A minibinder against Photobacterium LafD, mutation by mutation

Our target is LafD, from Photobacterium: MVSMPKVSPQTLRQLANQLQAATRDENWQAVKQLDLQLRPILLAYRTIPHSSVLEAELAKLKQGHQLAYSALSTARDKVKQHIDSAPEQKERILAYQLAMDME

Our starting design is a 79-residue minibinder: MLKKEEVEEKLKEGFEKKGDMASHAKDLVEHIVELLPNADPEGREVLIEQLEEILEFYDRELEFLKDIHEWLKEIFGED

Backbone model:
């Protein structure tokens, strides 16, 4: 039997704090594990009364998840820039274009 | 200038010390970027291949987070 996680303002706040720390440290394994923990919590959240305190803590968690998503996207883009800037990549692109022109 | 074998050795040391890519991708990228200027052409090819593996890791992580990212937007009535 899979038990539903407890959804409380404290639980949501703890997740938000952990997600912020993992994002700051660029620890993407920790971000993934927190994202996995969030899935059943959002399911449970749909089944309980929504107090204003609970909604406020979920909003903070949403902002933290959006920041993690954006930070990961930024980190990915930086890696792409390093790849695209490499001299060997420029030579491959030129060679490809020369081969296309010869056809 | 670092030859291909020296680059491979330094990469292996980095992976062994840093462990899992998922936990230490930033450190691995920094390590690779530090090696690039001094690697010979074959060594630079090895380094670029490693950056491509890290890029794929980032793309998988973004895809993984996308479901919750969209779900949270729906909960708050955002499009």
């Amino acid at each position: 039997m899979v038990s539903m996680p407890k959804v409380s303002p404290q639980t949501l706040r703890q997740l938000a704090n952990q997600l912020q720390a993992a994002t700051r440290d660029e620890n993407w394994q920790a971000v993934k594990q927190l994202d996995l923990q969030l899935r059943p919590i959002l399911l449970a959240y749909r089944t309980i009364p929504h107090s204003s305190v609970l909604e406020a803590e979920l909003a903070k968690l949403k902002q933290g998840h959006q920041l993690a998503y954006s930070a990961l996207s930024t980190a990915r883009d930086k890696v792409k820039q390093h790849i695209d800037s490499a001299p060997e990549q420029k030579e491959r692109i030129l060679a490809y274009q020369l081969a296309m022109d010869m056809e | 200038m670092l030859k291909k074998e020296e680059v491979e050795e330094k990469l292996k040391e980095g992976f062994e010390k840093k462990g899992d890519m998922a936990s230490h991708a930033k450190d691995l990228v920094e390590h690779i970027v530090e090696l690039l200027p001094n690697a010979d052409p074959e060594g630079r090819e090895v380094l670029i291949e490693q950056l491509e593996e890290i890029l794929e890791f980032y793309d998988r992580e973004l895809e993984f987070l996308k479901d919750i990212h969209e779900w949270l937007k729906e909960i708050f009535g955002e499009d």

The site is a largely helical face of LafD. It offers hydrophobic side chains such as W28, L42, L72, V79 and I83, with charged ones such as D35, R39, K62 and R76 among them. The binder lays its third helix along this face, helped by its second helix and a loop. Every structure here is a prediction, and every outcome is computed from those structures rather than measured. Each variant is built on the best design so far, which we call the template.

1. We begin with S23A+E61Q+E78P, and the predicted result is parity with the template. Binder Q61 still touches target L72 but leaves K32, and proline at 78 gives up a salt bridge to target K62. Both acidic side chains seem dispensable here. The template stays.

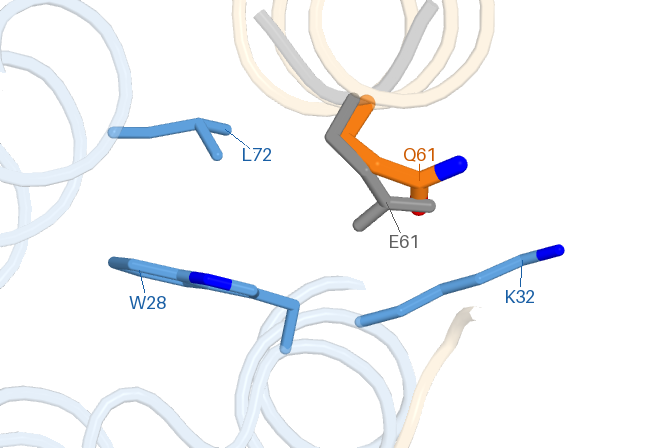
E61Q beside target W28, K32 and L72, with the old side chain gray, the new one orange and the target's residues blue. Throughout, dashed lines are the polar contacts of just the one model drawn; a bond that most other predictions lack is treated as absent in the text.

2. The binder bearing E52K+L55A+I68V is predicted to stick about as well as the template. Binder K52 meets target I83 as the glutamate did. Alanine at 55 only grazes the patch that leucine covered, and valine at 68 loses target L42 but keeps its other neighbors. Both positions apparently tolerate less bulk, and the template stands.

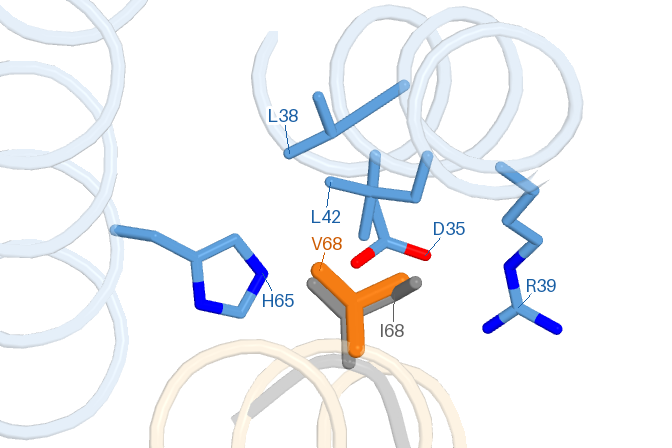
I68V with target D35, L38, R39, L42 and H65.

3. With S23N+I54W+L65K+I68R, the modelled binder appears to bind less tightly. Binder K65 gains a salt bridge to target D35 but leaves V31. Arginine at 68 retains only target D35, losing L38, R39, L42 and H65. Two long, charged side chains probably fit this partly hydrophobic stretch poorly, although the other mutations may contribute.

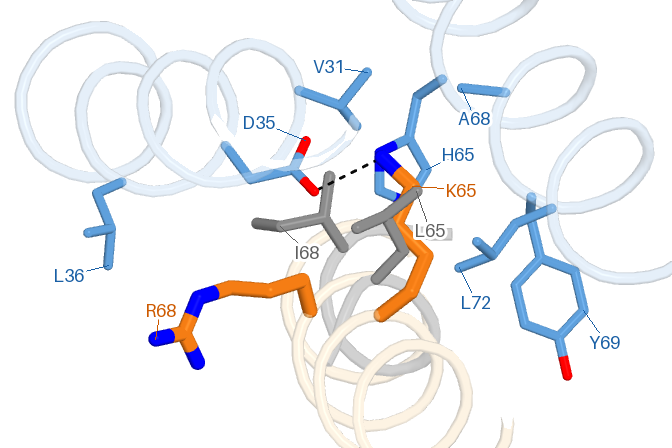
L65K+I68R with target V31, D35, L36, H65, A68, Y69 and L72.

4. Computationally, K26I+I75F+F76M compares very unfavorably with the template. Isoleucine at 26 cannot keep the salt bridge to target E26. Binder F75 reaches target Y45 and R46, while M76 loses target A59, and backbone hydrogen bonds to target W28 and R39 disappear. The changes run along the interface, so we cannot single out a cause.

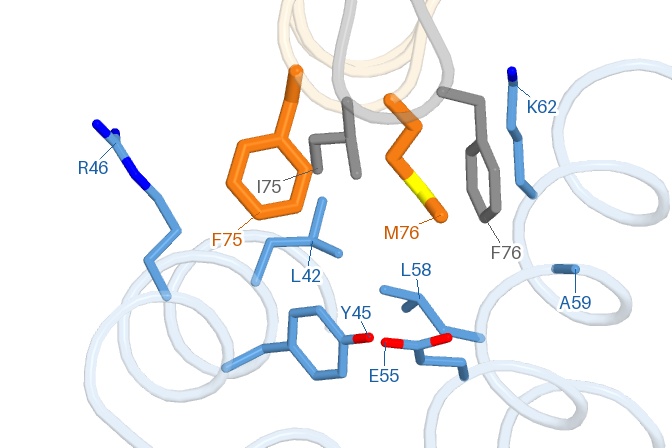
F76M+I75F with target L42, Y45, R46, E55, L58, A59 and K62.

5. For I32V+L55A+D67E+I75L, the prediction is a draw with the template. Binder position 32 stays off the interface, and E67 preserves the salt bridge to target R39. Alanine again thins the contact at 55, while leucine at 75 settles against target L42, Y45 and R46. These changes may offset one another, and none is kept.

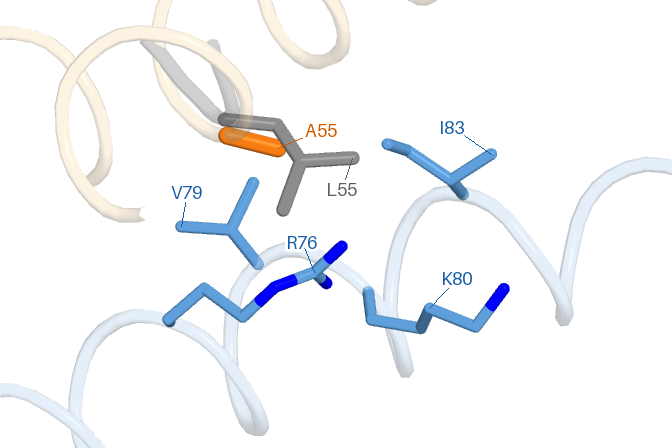
L55A with target R76, V79, K80 and I83.

6. The binder bearing S23F+L55W+F64Q+F76M is expected to hold on about as well as the template, which stays. Glutamine at 64 hydrogen-bonds to target D35 and the backbone of K32, plausibly compensating for the lost ring. Binder W55 rests against target R76 and K80. F76M passes here, which suggests that it does not explain variant 4 by itself.

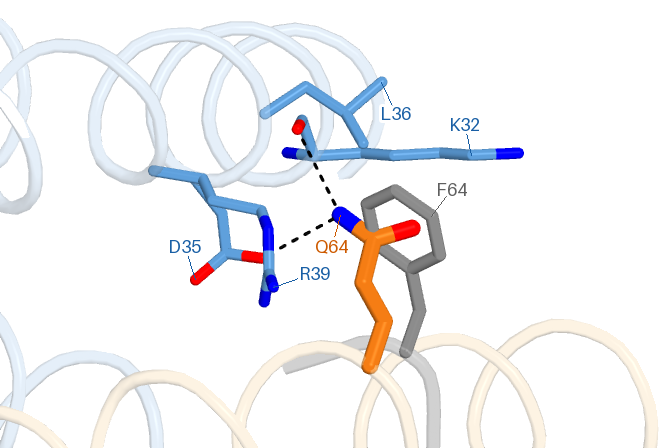
F64Q with target K32, D35, L36 and R39.

7. With L62Y+F64M+L72S, predicted binding is weaker. Binder Y62 adds a hydrogen bond to target Y69, and M64 keeps its side-chain neighbors but loses the backbone hydrogen bond to target R39. Binder L72 lay against target L42, K62 and H65, whereas serine only brushes K62. That lost hydrophobic contact is a likely cost, though it is not tested alone.

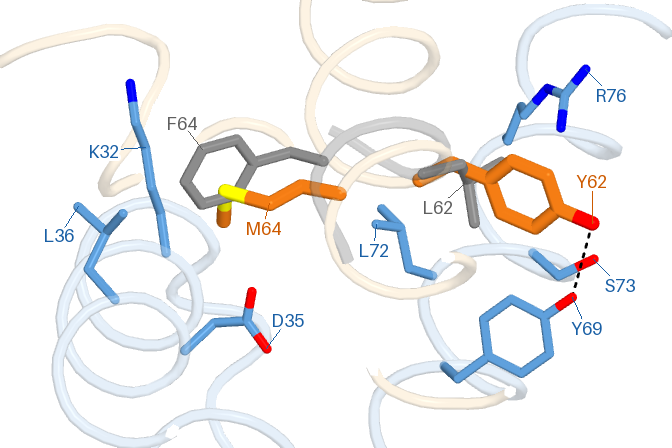
L62Y+F64M with target K32, D35, L36, Y69, L72, S73 and R76.

8. In the calculation, K26R+L55K+L62I binds favorably compared with the template. Binder R26 keeps the salt bridge to target E26, and I62 keeps all of leucine's neighbors. Lysine at 55 lies along target R76, V79, K80 and I83, its long aliphatic stem presumably standing in for leucine despite the like charge of R76. These similar contacts do not explain the gain. All three mutations go into the new template.

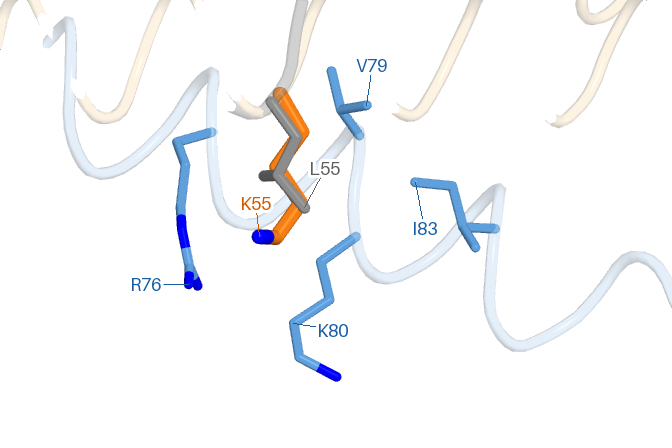
L55K with target R76, V79, K80 and I83.

9. Next is A22S+L51Q+Y58M+D67F, and the computed result is a large loss. Binder S22 gains hydrogen bonds to target Q29, and F67 leans on target R39. But Q51 loses target V79, M58 loses target L72, and binder K55 comes away from target R76 and V79. I read this as a loosening of the hydrophobic center that the additions cannot repay.

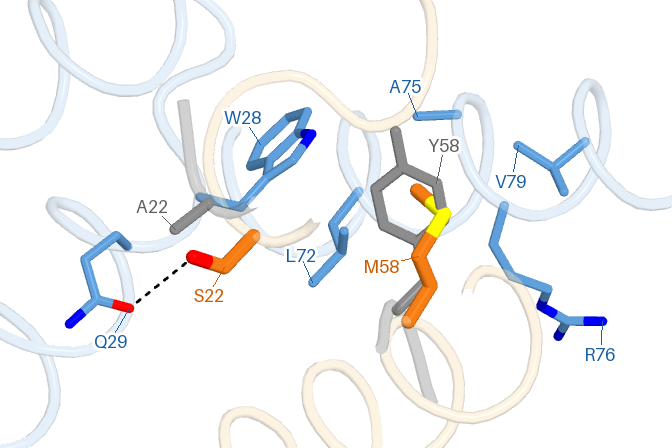
Y58M+A22S with target W28, Q29, L72, A75, R76 and V79.

10. The binder bearing E52K+D67G+I68S+W71E is predicted to stick about as well as the template. Serine at 68 trades most of isoleucine's contacts for a hydrogen bond to target D35. Glutamate at 71 loses target L43 but keeps L42 and forms a salt bridge with R46. Well-placed polar groups can apparently replace hydrophobic bulk here, but the template is unchanged.

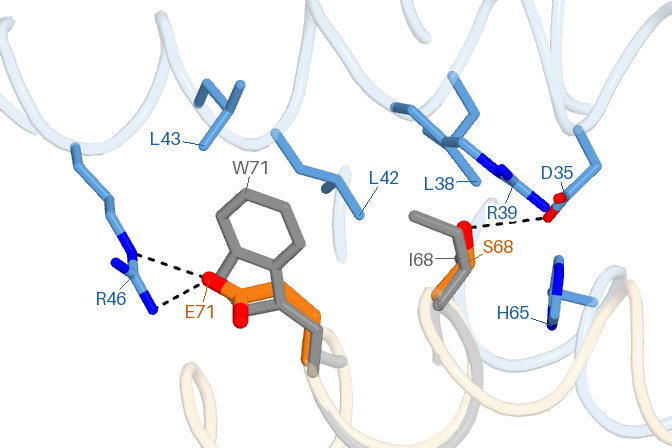
I68S+W71E with target D35, L38, R39, L42, L43, R46 and H65.

11. With I54V+Y58W+K66H+L72Y, the binder appears far weaker in the prediction. The complex is too uncertain for us to read new contacts. In the template, binder positions 54 and 66 hardly meet the target, while 58 and 72 are well engaged. Enlarging those two is a plausible cause, but only a guess.

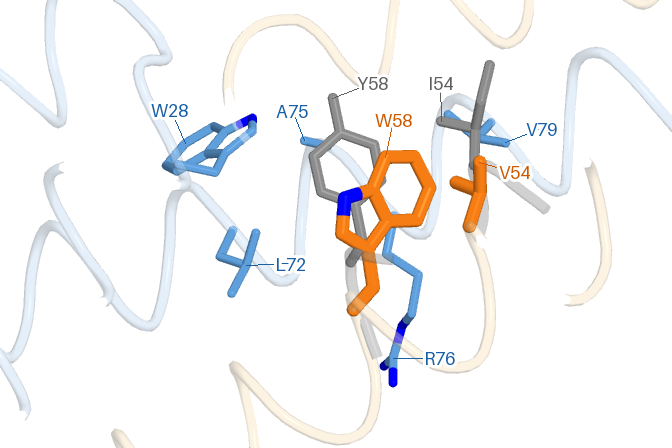
Y58W+I54V with target W28, L72, A75, R76 and V79.

12. Computationally, I48W+F57L+W71Q binds much less favorably than the template. Tryptophan at 48 leaves target A86 for E88, Q89 and R92. Binder L57 no longer reaches target W28, and Q71 only skims target L42 and R46. Binder V33 and L51 also lose target H82 and V79, respectively, suggesting that the large ring shifts the binder's position.

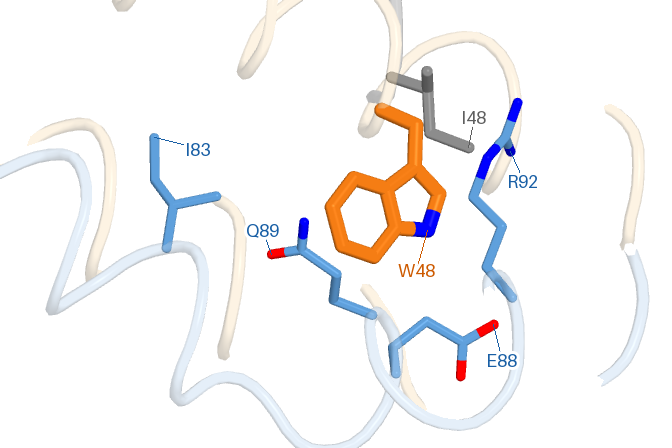
I48W with target I83, E88, Q89 and R92, the old binder laid onto the new pose.

13. For A22Q+E52F+E61Q+H69S, the modelled result is parity, so the template stays. Binder Q22 adds hydrogen bonds to target Q29, and F52 still meets target I83. Meanwhile Q61 forfeits the salt bridge to target K32, and S69 leaves target Y69. Either these contacts matter little, or the gains and losses cancel.

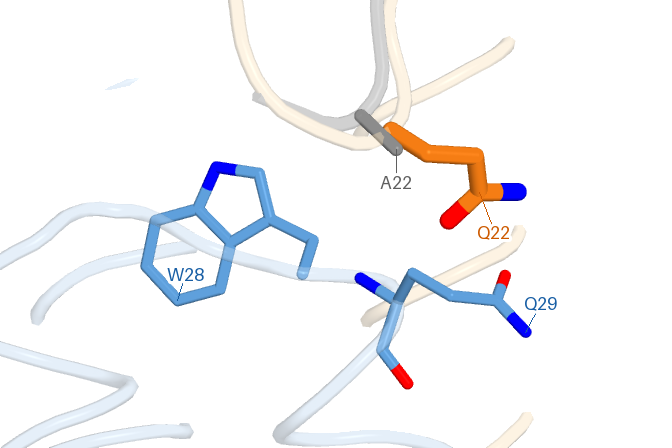
A22Q with target W28 and Q29.

14. The binder bearing A22N+I48F+D59Y+W71I is expected to stick far worse than the template. Binder N22 loses the backbone hydrogen bond to target W28, Y59 gives up the salt bridge to target R76, and I71 loses target L43. Like tryptophan, phenylalanine at 48 moves to target E88, Q89 and R92, and the same contacts with target H82 and V79 vanish. The repetition points toward bulk at 48, without isolating it.

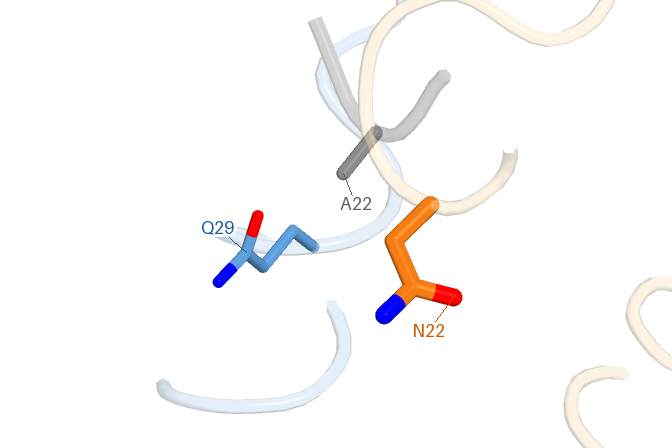
A22N with target Q29.

15. With A25P+R44F+E45D+I68T, the binder appears to bind more tightly in the model. Binder P25 now touches target W28. Where arginine at 44 met only target Q89, phenylalanine spreads over A86, Q89, K90 and I93, and binder D45 pairs with K90. Binder M1 and P41 also join in around target I93 and L94, so the interface grows longer. Threonine at 68 hydrogen-bonds to target D35 while staying against L38 and H65. We cannot divide the credit, and all four enter the template.

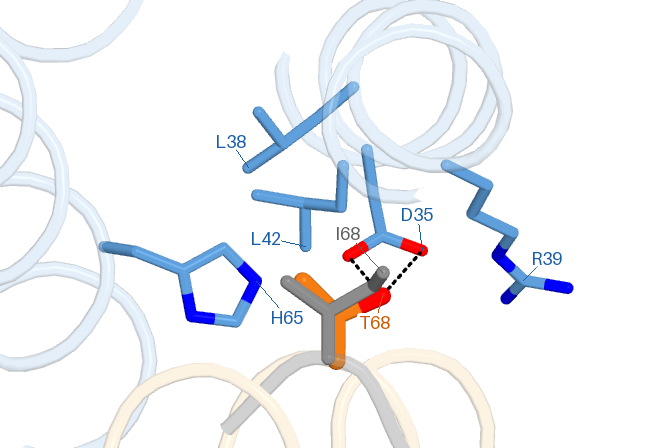
I68T with target D35, L38, R39, L42 and H65.

16. In the calculation, N38H+K55A+W71E binds comparably to the template, which we keep. Binder position 38 stays clear of the target, and alanine again leaves little contact at 55. Binder E71 once more trades target L43 for a salt bridge to R46, so tryptophan seems optional at this position.

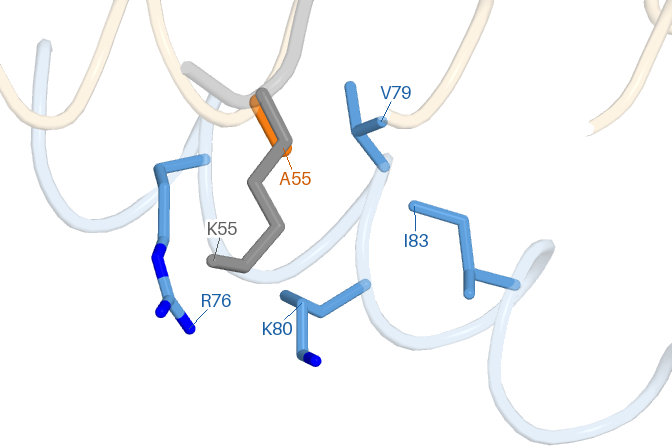
K55A with target R76, V79, K80 and I83.

17. For Y58W+I62L+E78R, the prediction is a loss relative to the template. Binder W58 keeps tyrosine's neighbors and adds target W28, but binder F57 loses that same residue, suggesting crowding. Leucine at 62 has the same partners as isoleucine. Arginine at 78 loses the salt bridge to target K62, although variant 1 shed that bridge without an evident penalty.

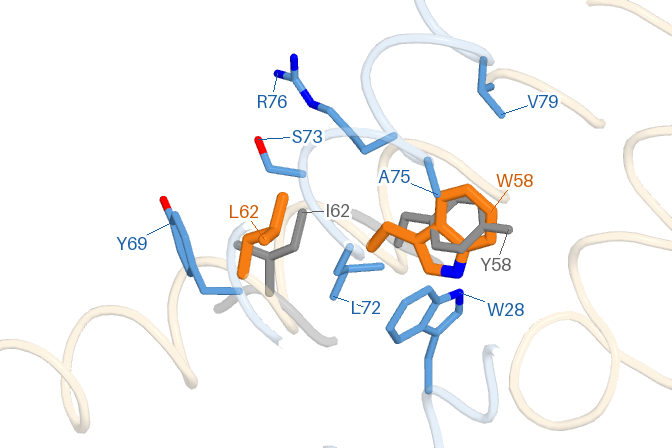
Y58W+I62L with target W28, Y69, L72, S73, A75, R76 and V79.

The best design is variant 15, which carries A25P+K26R+R44F+E45D+L55K+L62I+I68T. It has a confidently modelled interface and is predicted to bind better than the start.

Its sequence is: MLKKEEVEEKLKEGFEKKGDMASHPRDLVEHIVELLPNADPEGFDVLIEQLEEIKEFYDREIEFLKDTHEWLKEIFGED

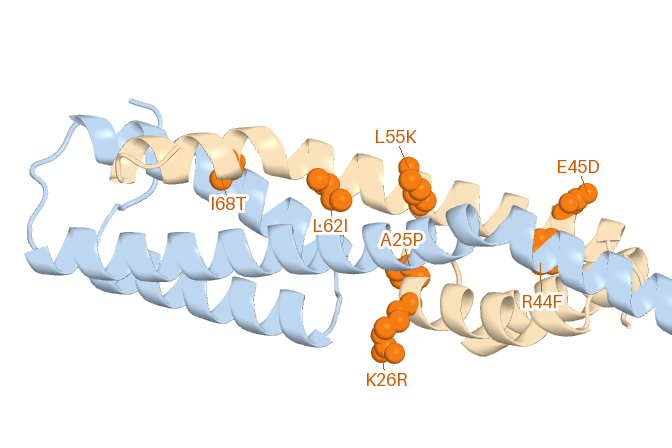
The whole final complex, with the target pale blue, the binder pale orange and the side chains that differ from the start as orange spheres.

So what does LafD want? Remembering that these mutations always came in groups, the predictions favor a long helix with a fitted hydrophobic core. Binder I48 and L51 cover target A86, V79 and I83, while binder Y58 and I62 flank target L72 and R76. Binder L65 reaches target V31 and Y69, and binder L72 lies between target L42 and H65. Beyond that core, the best design uses a phenylalanine at 44 against target I93, an acid at 45 for target K90, and a proline at 25 against target W28.

The predictions also favor polar groups with a partner: a small hydroxyl-bearing residue at 68 for target D35, a base at 26 for target E26, and an acid at 59 for target R76. Binder positions 52 and 55 accept varied side chains, and 71 accepts tryptophan or glutamate. What they advise against, tentatively, is an aromatic ring at 48, long basic residues together at 65 and 68, and replacing binder Y58 or L72, where both larger and smaller substitutes accompany predicted losses.